# Mutating a minibinder against the PilX N-terminal domain

The binder covers a long, largely nonpolar helix at the start of its target, along with a strand near the target's C-terminus. The target is a type 4 fimbrial biogenesis protein PilX N-terminal domain-containing protein from a Deltaproteobacteria bacterium.

Target sequence: MTAIGLLSIVLLGTAVGADRATRFTEYSKTAATALTLVQDESEQLMAAAAGSAALAAGAHGDASNPITSTGAAGGTYTRTWTVTSNSPTAGLLSINVQVAWNLYGSDYNVNQVVIRCTSAC

Starting binder, 91 residues: NNNPYRVVGLNADFSDDELEAAEEGLEEFRDTVTRIYRAVARLAEESDDEEVRAAARAALAILRDTLRKIRDALRVLRKLMRLLRRFRQQQ

Computed backbone of the complex, before any changes:
């Protein structure tokens, strides 16, 4: 009986740790997904033709927000980007791409700044 | 090369120190649960009391699942840490 009682106490302690491990897995998966979504948009914007609407100065966002891990509608990530013209100098665009999400009641985001020529370099 | 203007700055709500501390904590927890698993396995094999052996066997199933969750957390966390290092090297 005492050994069964000790096993129960040990298992309760490990259950708390297992929950924490599961939460770390979710933090790590969502952060990795967010980074991938940021990189995907950054690459599209770097490759976009000069004069594309997505490169107009100002704020932008995915039409399907909130998006899934693949960029489809019906997800939990909000992807936006801000284009600043003539930054850091004339002839360049500075683009700050952000993905934001909520996990376990906390708000998270990742950002990536890329710089490209306004037109062809 | 001819397009030197790709500058990557990564800003995230979590720090490298927090991720490294989480990795260390998960590793310590994995090692602790592994020691517990070995002790409970001995109890399942060697106890003279069938109720104790049965309880130990049931506990082993739970401990195996806990170890799997810890290993998954470490694998995914390490993948994230590698991703972050790559992004920072683009700066």
């Amino acid at each position: 009986m005492t050994a069964i009682g000790l096993l129960s106490i040990v298992l309760l302690g490990t259950a708390v740790g297992a929950d924490r491990a599961t939460r770390f897995t979710e933090y790590s998966k969502t952060a990795a997904t967010a980074l991938t979504l940021v990189q995907d948009e950054s690459e599209q914007l770097m490759a976009a033709a000069a004069g594309s609407a997505a490169l107009a100065a100002g704020a932008h966002g995915d039409a399907s927000n909130p998006i899934t891990s693949t960029g489809a509608a019906g997800g939990t990530y909000t992807r936006t980007w801000t284009v600043t013209s003539n930054s850091p100098t004339a002839g360049l665009l500075s683009i700050n791409v952000q993905v934001a999400w909520n996990l376990y009641g906390s708000d998270y985001n990742v950002n990536q700044v890329v710089i490209r020529c306004t037109s062809a370099c | 090369n001819n397009n030197p203007y790709r500058v990557v700055g990564l800003n995230a709500d979590f720090s490298d120190d927090e991720l490294e501390a989480a990795e260390e904590g998960l590793e310590e927890f994995r090692d602790t649960v592994t020691r517990i698993y070995r002790a409970v396995a001995r109890l399942a094999e060697e106890s003279d009391d069938e109720e104790v052996r049965a309880a130990a066997r049931a506990a082993l199933a739970i401990l195996r699942d806990t170890l799997r969750k810890i290993r998954d957390a470490l694998r995914v966390l390490r993948k994230l840490m590698r991703l972050l290092r790559r992004f920072r090297q683009q700066q």

Two binder helices lie along the target helix from A3 to Q39, while a short binder strand pairs with target N111 and V113. All structures, and all judgments of whether binding rises, falls or holds, are computed rather than measured. Each design mutates the running best, initially the starting binder.

## Design 1: L to G at position 77

Predicted binding after L to G at position 77 is better than that of the starting binder. In the binder's second helix, L77 only grazes target S28, and glycine grazes F24 and S28. Removing an underused side chain may let the helices settle together, though the contacts do not establish this. G77 is carried forward.

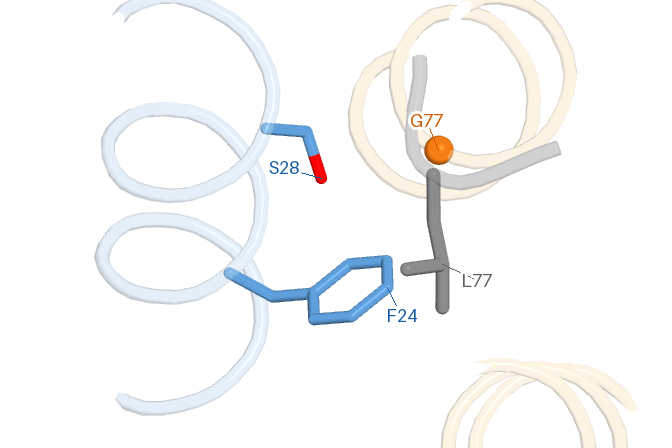
L to G at position 77 beside target F24 and S28, with the old side chain gray, the new one orange and target residues blue. Here and below, any dashes link polar atoms that lie close in one sampled model; the text follows the consensus of the predictions, so the two can differ.

## Design 2: P to G at position 4

P to G at position 4, compared with the running best, is predicted to preserve affinity. This proline in the binder's N-terminal loop has no steady target contact, while glycine brushes target C117 and C121. Binder N3 gains hydrogen bonds to the backbone of target M46 and C117, without evident benefit. P4 stays.

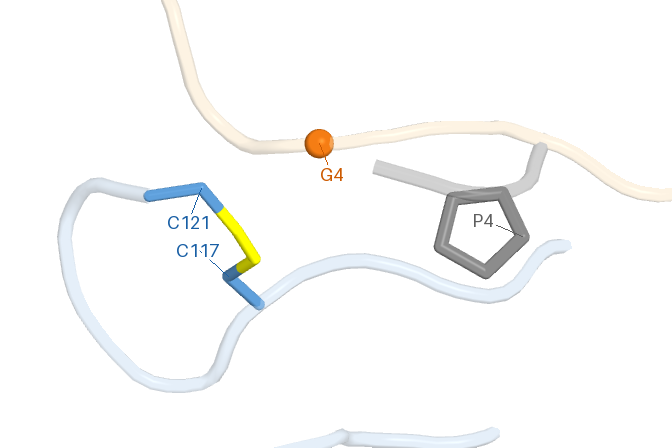
P to G at position 4 near target C117 and C121, with the old binder laid onto the new pose.

## Design 3: I to Q at position 62

Consider I to Q at position 62. Relative to the running best, predicted affinity is raised. Both side chains pack against target L11 from the second helix, glutamine presumably through its methylene groups. Elsewhere, binder F29 gains packing with target T14, and binder E51 and V52 with target I4, so the benefit may come from better seating along the helix. Q62 is kept.

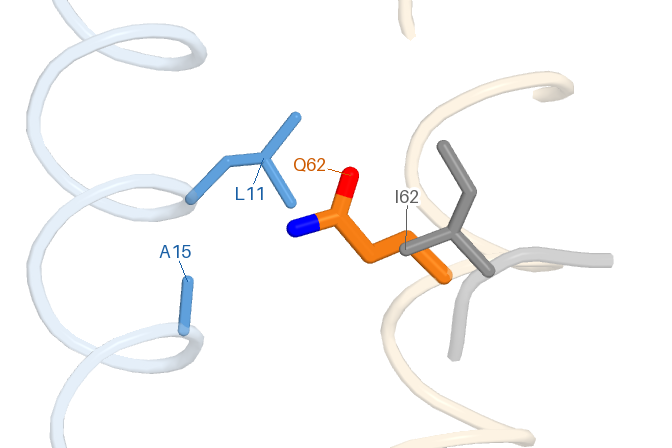
I to Q at position 62 beside target L11 and A15.

## Design 4: A to I at position 55 and V to G at position 76

If A to I at position 55 and V to G at position 76 are made, the binder is expected to bind equally well. Both lie in the second helix. I55 packs on target I4, which alanine only skims, while G76 gives up valine's packing on target T25, S28 and K29. Binder L43, E51 and V52 also lose contacts near the target's N-terminus. Gains and losses may offset, and neither mutation is kept.

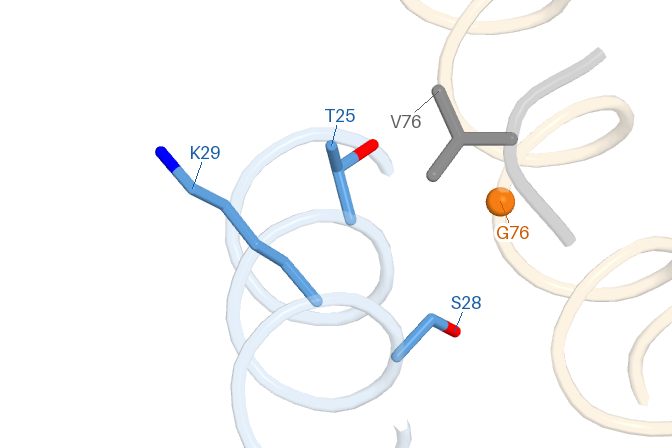
V to G at position 76 beside target T25, S28 and K29.

## Design 5: E to I at position 51

Modelled binding after E to I at position 51 is on par with that of the running best. Early in the second helix, glutamate packs against target I4, whereas the shorter, branched isoleucine hardly reaches it. Added hydrophobicity apparently offers little at that distance. E51 stays.

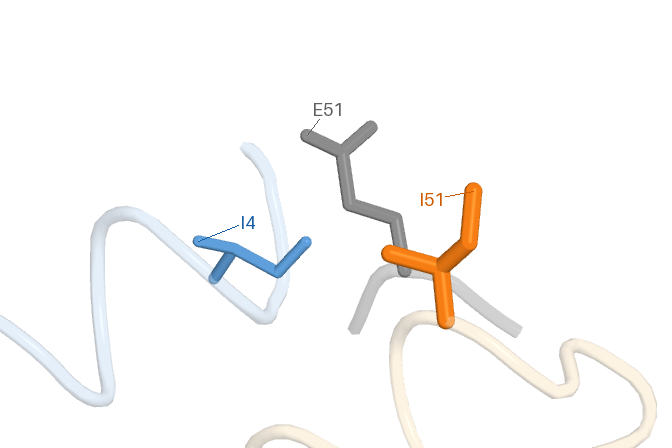
E to I at position 51 beside target I4.

## Design 6: L to F at position 83

L to F at position 83 is predicted to reduce affinity relative to the running best. Late in the second helix, leucine packs on target A32 and L35, but phenylalanine retains only A32. The rigid ring probably fits this site less well than a branched aliphatic chain. L83 stays.

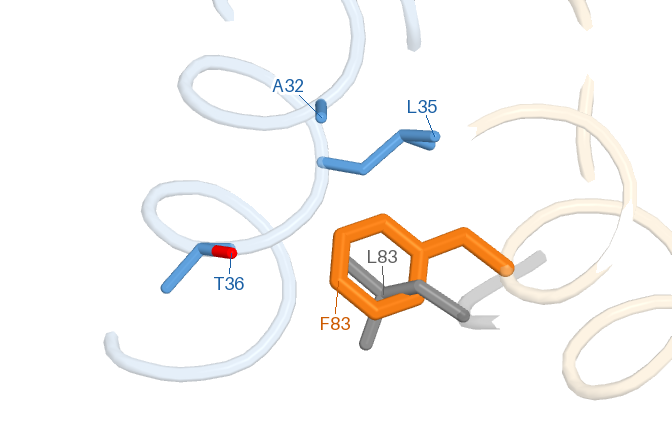
L to F at position 83 beside target A32, L35 and T36.

## Design 7: F to M at position 87

Consider F to M at position 87. Computed affinity rises above that of the running best. One helical turn beyond position 83, methionine keeps phenylalanine's packing on target L35 and Q39, and binder Q90 gains a hydrogen bond to Q39. A flexible side chain may let this end of the helix sit more comfortably. M87 is carried forward.

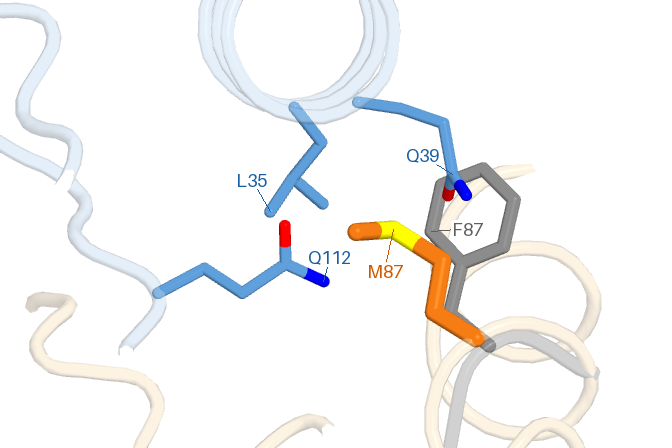
F to M at position 87 beside target L35, Q39 and Q112.

## Design 8: N to P at position 3

With N to P at position 3, the binder is expected to bind as well as the running best. Loop residue N3 packs on target C117 and hydrogen-bonds to its backbone. Proline cannot donate a hydrogen bond and instead packs on target I115 and R116, apparently an even exchange. N3 stays.

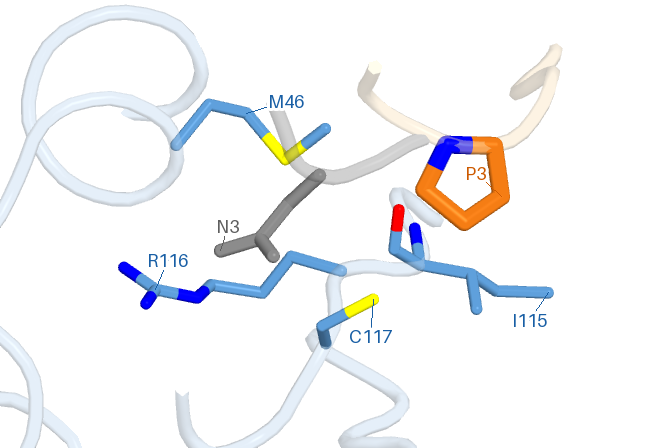
N to P at position 3 near target M46, I115, R116 and C117, with the old binder laid onto the new pose.

## Design 9: D to N at position 13 and V to A at position 76

Predicted binding after D to N at position 13 and V to A at position 76 is better than that of the running best. Just past the binder's strand, N13 keeps aspartate's packing on target Y108 and adds a hydrogen bond to the backbone of target N109, a contact D13 makes in the starting binder but not in the running best. A76 retains target T25 while releasing S28 and K29, and binder Y5 gains packing on target I115.

Both the neutral amide and the smaller helix residue could help, but their effects cannot be separated. Both are kept.

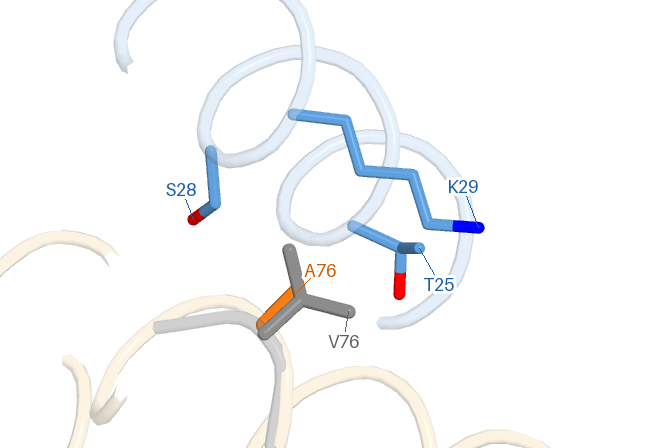
V to A at position 76 beside target T25, S28 and K29.

## Design 10: A to I at position 55

A to I at position 55, now alone, is predicted to preserve the affinity of the running best. Alanine skims target I4 and L7, and isoleucine packs on I4. As in design 4, binder L43 loses target L7 and binder E51 loses I4, suggesting that the added bulk displaces its neighbors. A55 stays.

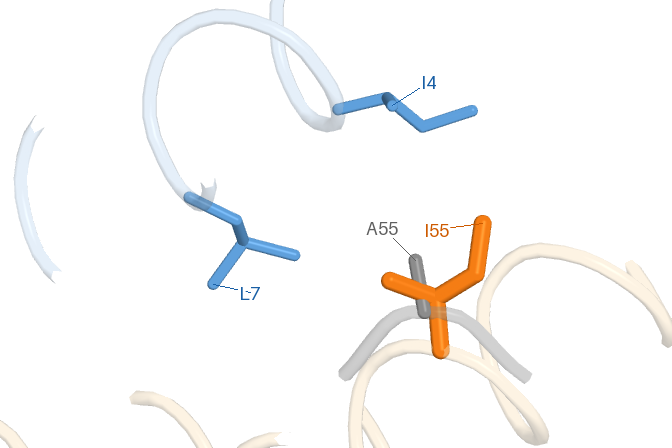
A to I at position 55 beside target I4 and L7.

## Design 11: A to Y at position 56

Consider A to Y at position 56. Predicted affinity is neither raised nor lowered. In the second helix, tyrosine turns a glancing contact with target L7 into packing on I4 and L7, and binder A59 also reaches L7. However, binder V40 and L43 lose L7, and binder Y5 loses target I115. The ring seems merely to redistribute packing, and A56 stays.

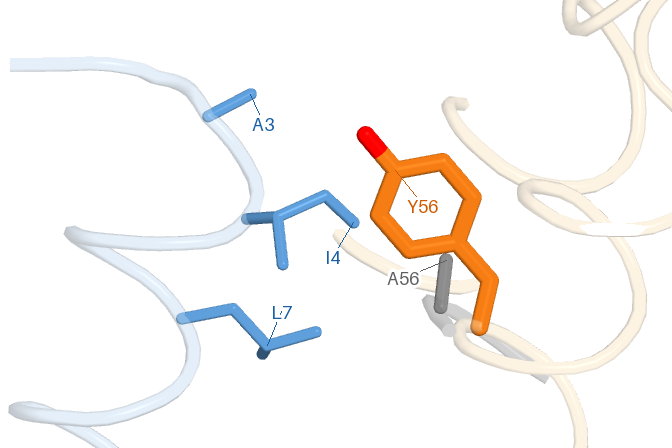
A to Y at position 56 beside target A3, I4 and L7.

## Design 12: L to F at position 63

If L to F at position 63 is made, the binder is predicted to bind equally well. Leucine in the second helix packs on target L11 and T14, and phenylalanine extends this to V10. The site appears to accommodate a ring without rewarding it. L63 stays.

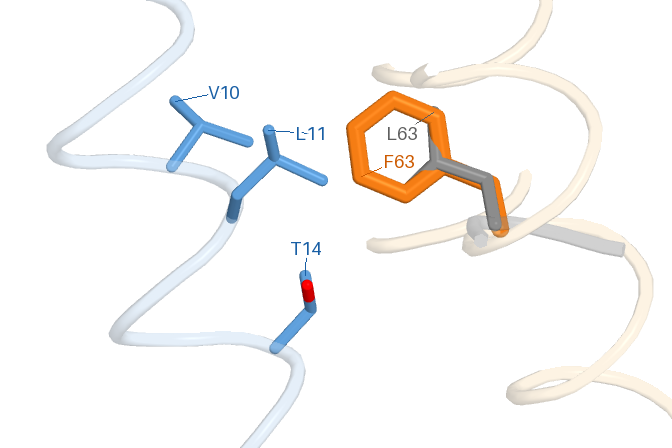
L to F at position 63 beside target V10, L11 and T14.

## Design 13: N to H at position 3 and P to G at position 4

Computed binding after N to H at position 3 and P to G at position 4 matches that of the running best. Here N3 packs on target M46 and R116, and P4 on target C121. Their replacements make only light contacts around the target's C-terminus, and binder E51 loses target I4. The loop's packing seems to contribute little, and neither mutation is kept.

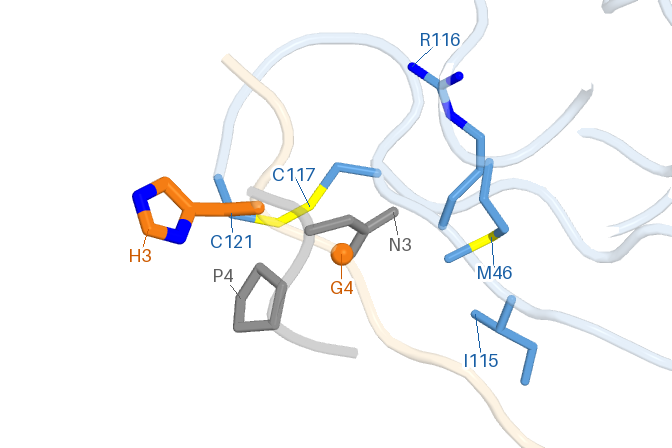
N to H at position 3 and P to G at position 4 near target M46, I115, R116, C117 and C121.

## Design 14: R to L at position 6

R to L at position 6 is predicted to leave affinity unchanged from the running best. The loop arginine grazes target Q39, M46 and I115, while leucine forms a backbone-to-backbone hydrogen bond with I115. Binder Y5 shifts from I115 to M46, which may offset the new bond. R6 stays.

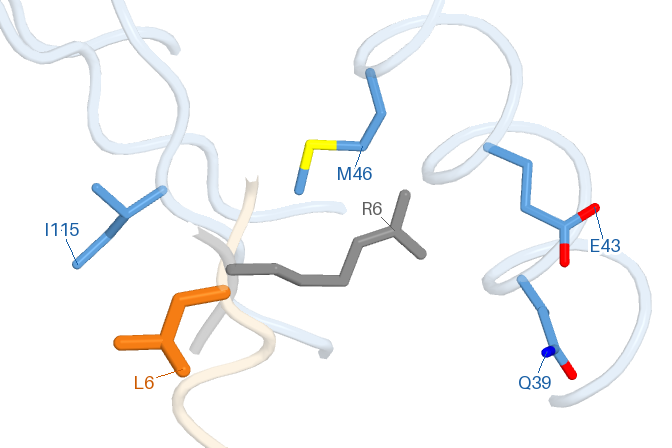
R to L at position 6 near target Q39, E43, M46 and I115.

## Design 15: G to S at position 9

Consider G to S at position 9. Modelled affinity stays level with the running best. Both residues join the binder's strand to target V113 through a backbone hydrogen bond, which needs no side chain and probably explains the tolerance. G9 stays.

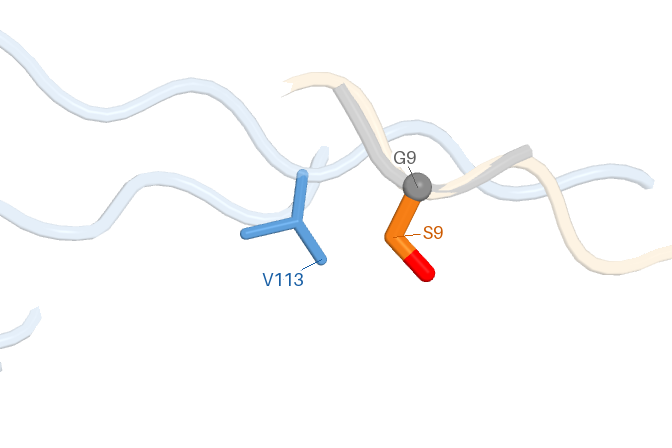
G to S at position 9 beside target V113.

## Design 16: N to L at position 3 and L to K at position 84

If N to L at position 3 and L to K at position 84 are made, the binder is expected to bind equally well. L3 keeps target R116 but loses M46. In the second helix, K84 only brushes target L35, against which leucine packs. The contacts do not explain why these losses are tolerated. Neither mutation is kept.

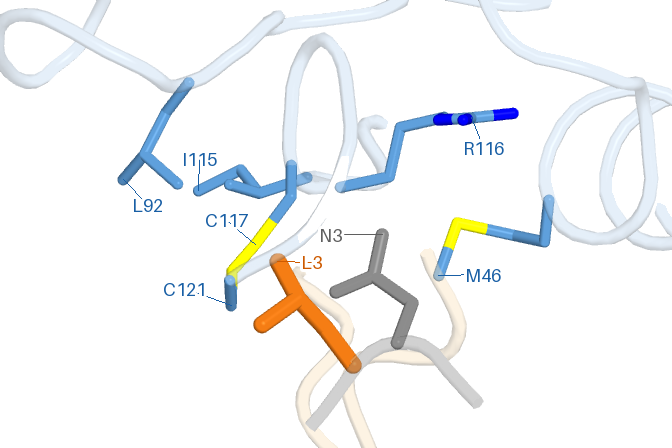
N to L at position 3 near target M46, L92, I115, R116, C117 and C121.

## Design 17: L to V at position 43

Predicted binding after L to V at position 43 is on par with that of the running best. Leucine in the first helix packs on target L7, while the shorter valine makes no lasting target contact. This interaction appears dispensable, though L43 stays.

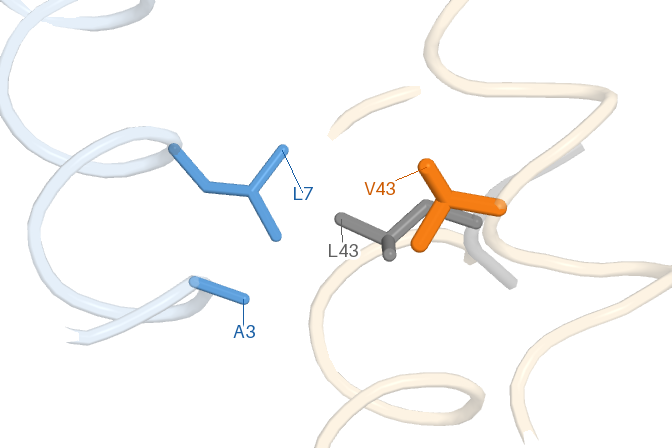
L to V at position 43 near target A3 and L7.

## Design 18: A to Y at position 56 and K to E at position 79

Together, A to Y at position 56 and K to E at position 79 are predicted to preserve affinity. Y56 and binder A59 again pack on target L7 as binder V40 and L43 lose it, and binder E51 loses target I4. Position 79, in the second helix, has no steady target contact with either charge. The outcome resembles Y56 alone, and neither mutation is kept.

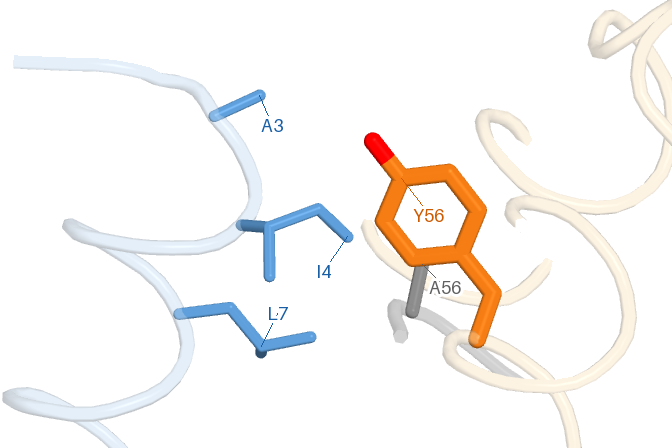
A to Y at position 56 beside target A3, I4 and L7.

## The final binder

The best binder overall is design 9, which carries N13, Q62, A76, G77 and M87. It is predicted to bind far better than the starting binder, with a confidently modelled interface.

Final sequence: NNNPYRVVGLNANFSDDELEAAEEGLEEFRDTVTRIYRAVARLAEESDDEEVRAAARAALAQLRDTLRKIRDALRAGRKLMRLLRRMRQQQ

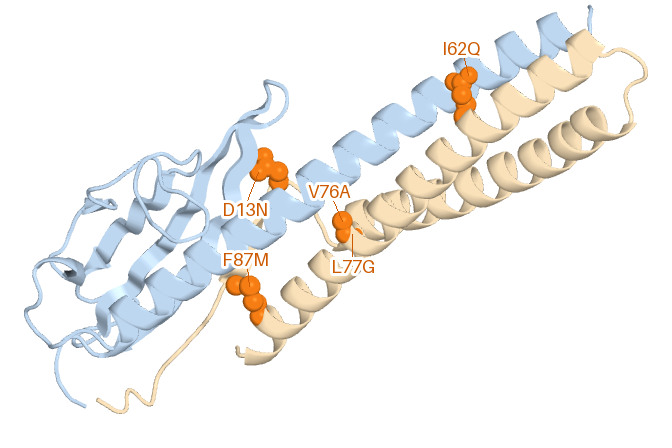
The final complex, with the target pale blue, the binder pale orange and side chains that differ from the start as orange spheres.

## What the target wants from a binder

The predictions favor a largely nonpolar face along the target helix. Binder V40, V52, A59 and L63 cover the stretch from target A3 to T14, while L26, F29 and A73 continue to T25. Binder L80, L83, L84 and M87 cover target S28 to Q39. Around target L35, aliphatic or flexible side chains fare best, with leucine at 83 and methionine at 87 each preferred to phenylalanine.

Glutamine is favored over isoleucine at binder position 62, and glycine over leucine at 77. Alanine at 76 and asparagine at 13 are supported only as a pair. Binder positions 9 and 11 supply backbone pairing with target V113 and N111, and either glycine or serine suits position 9.

The clearest thing to avoid is phenylalanine at position 83. Extra bulk at 55 or 56 trades away neighboring contacts, and neither a ring at 63 nor the tested mutations in the N-terminal loop bring a predicted gain.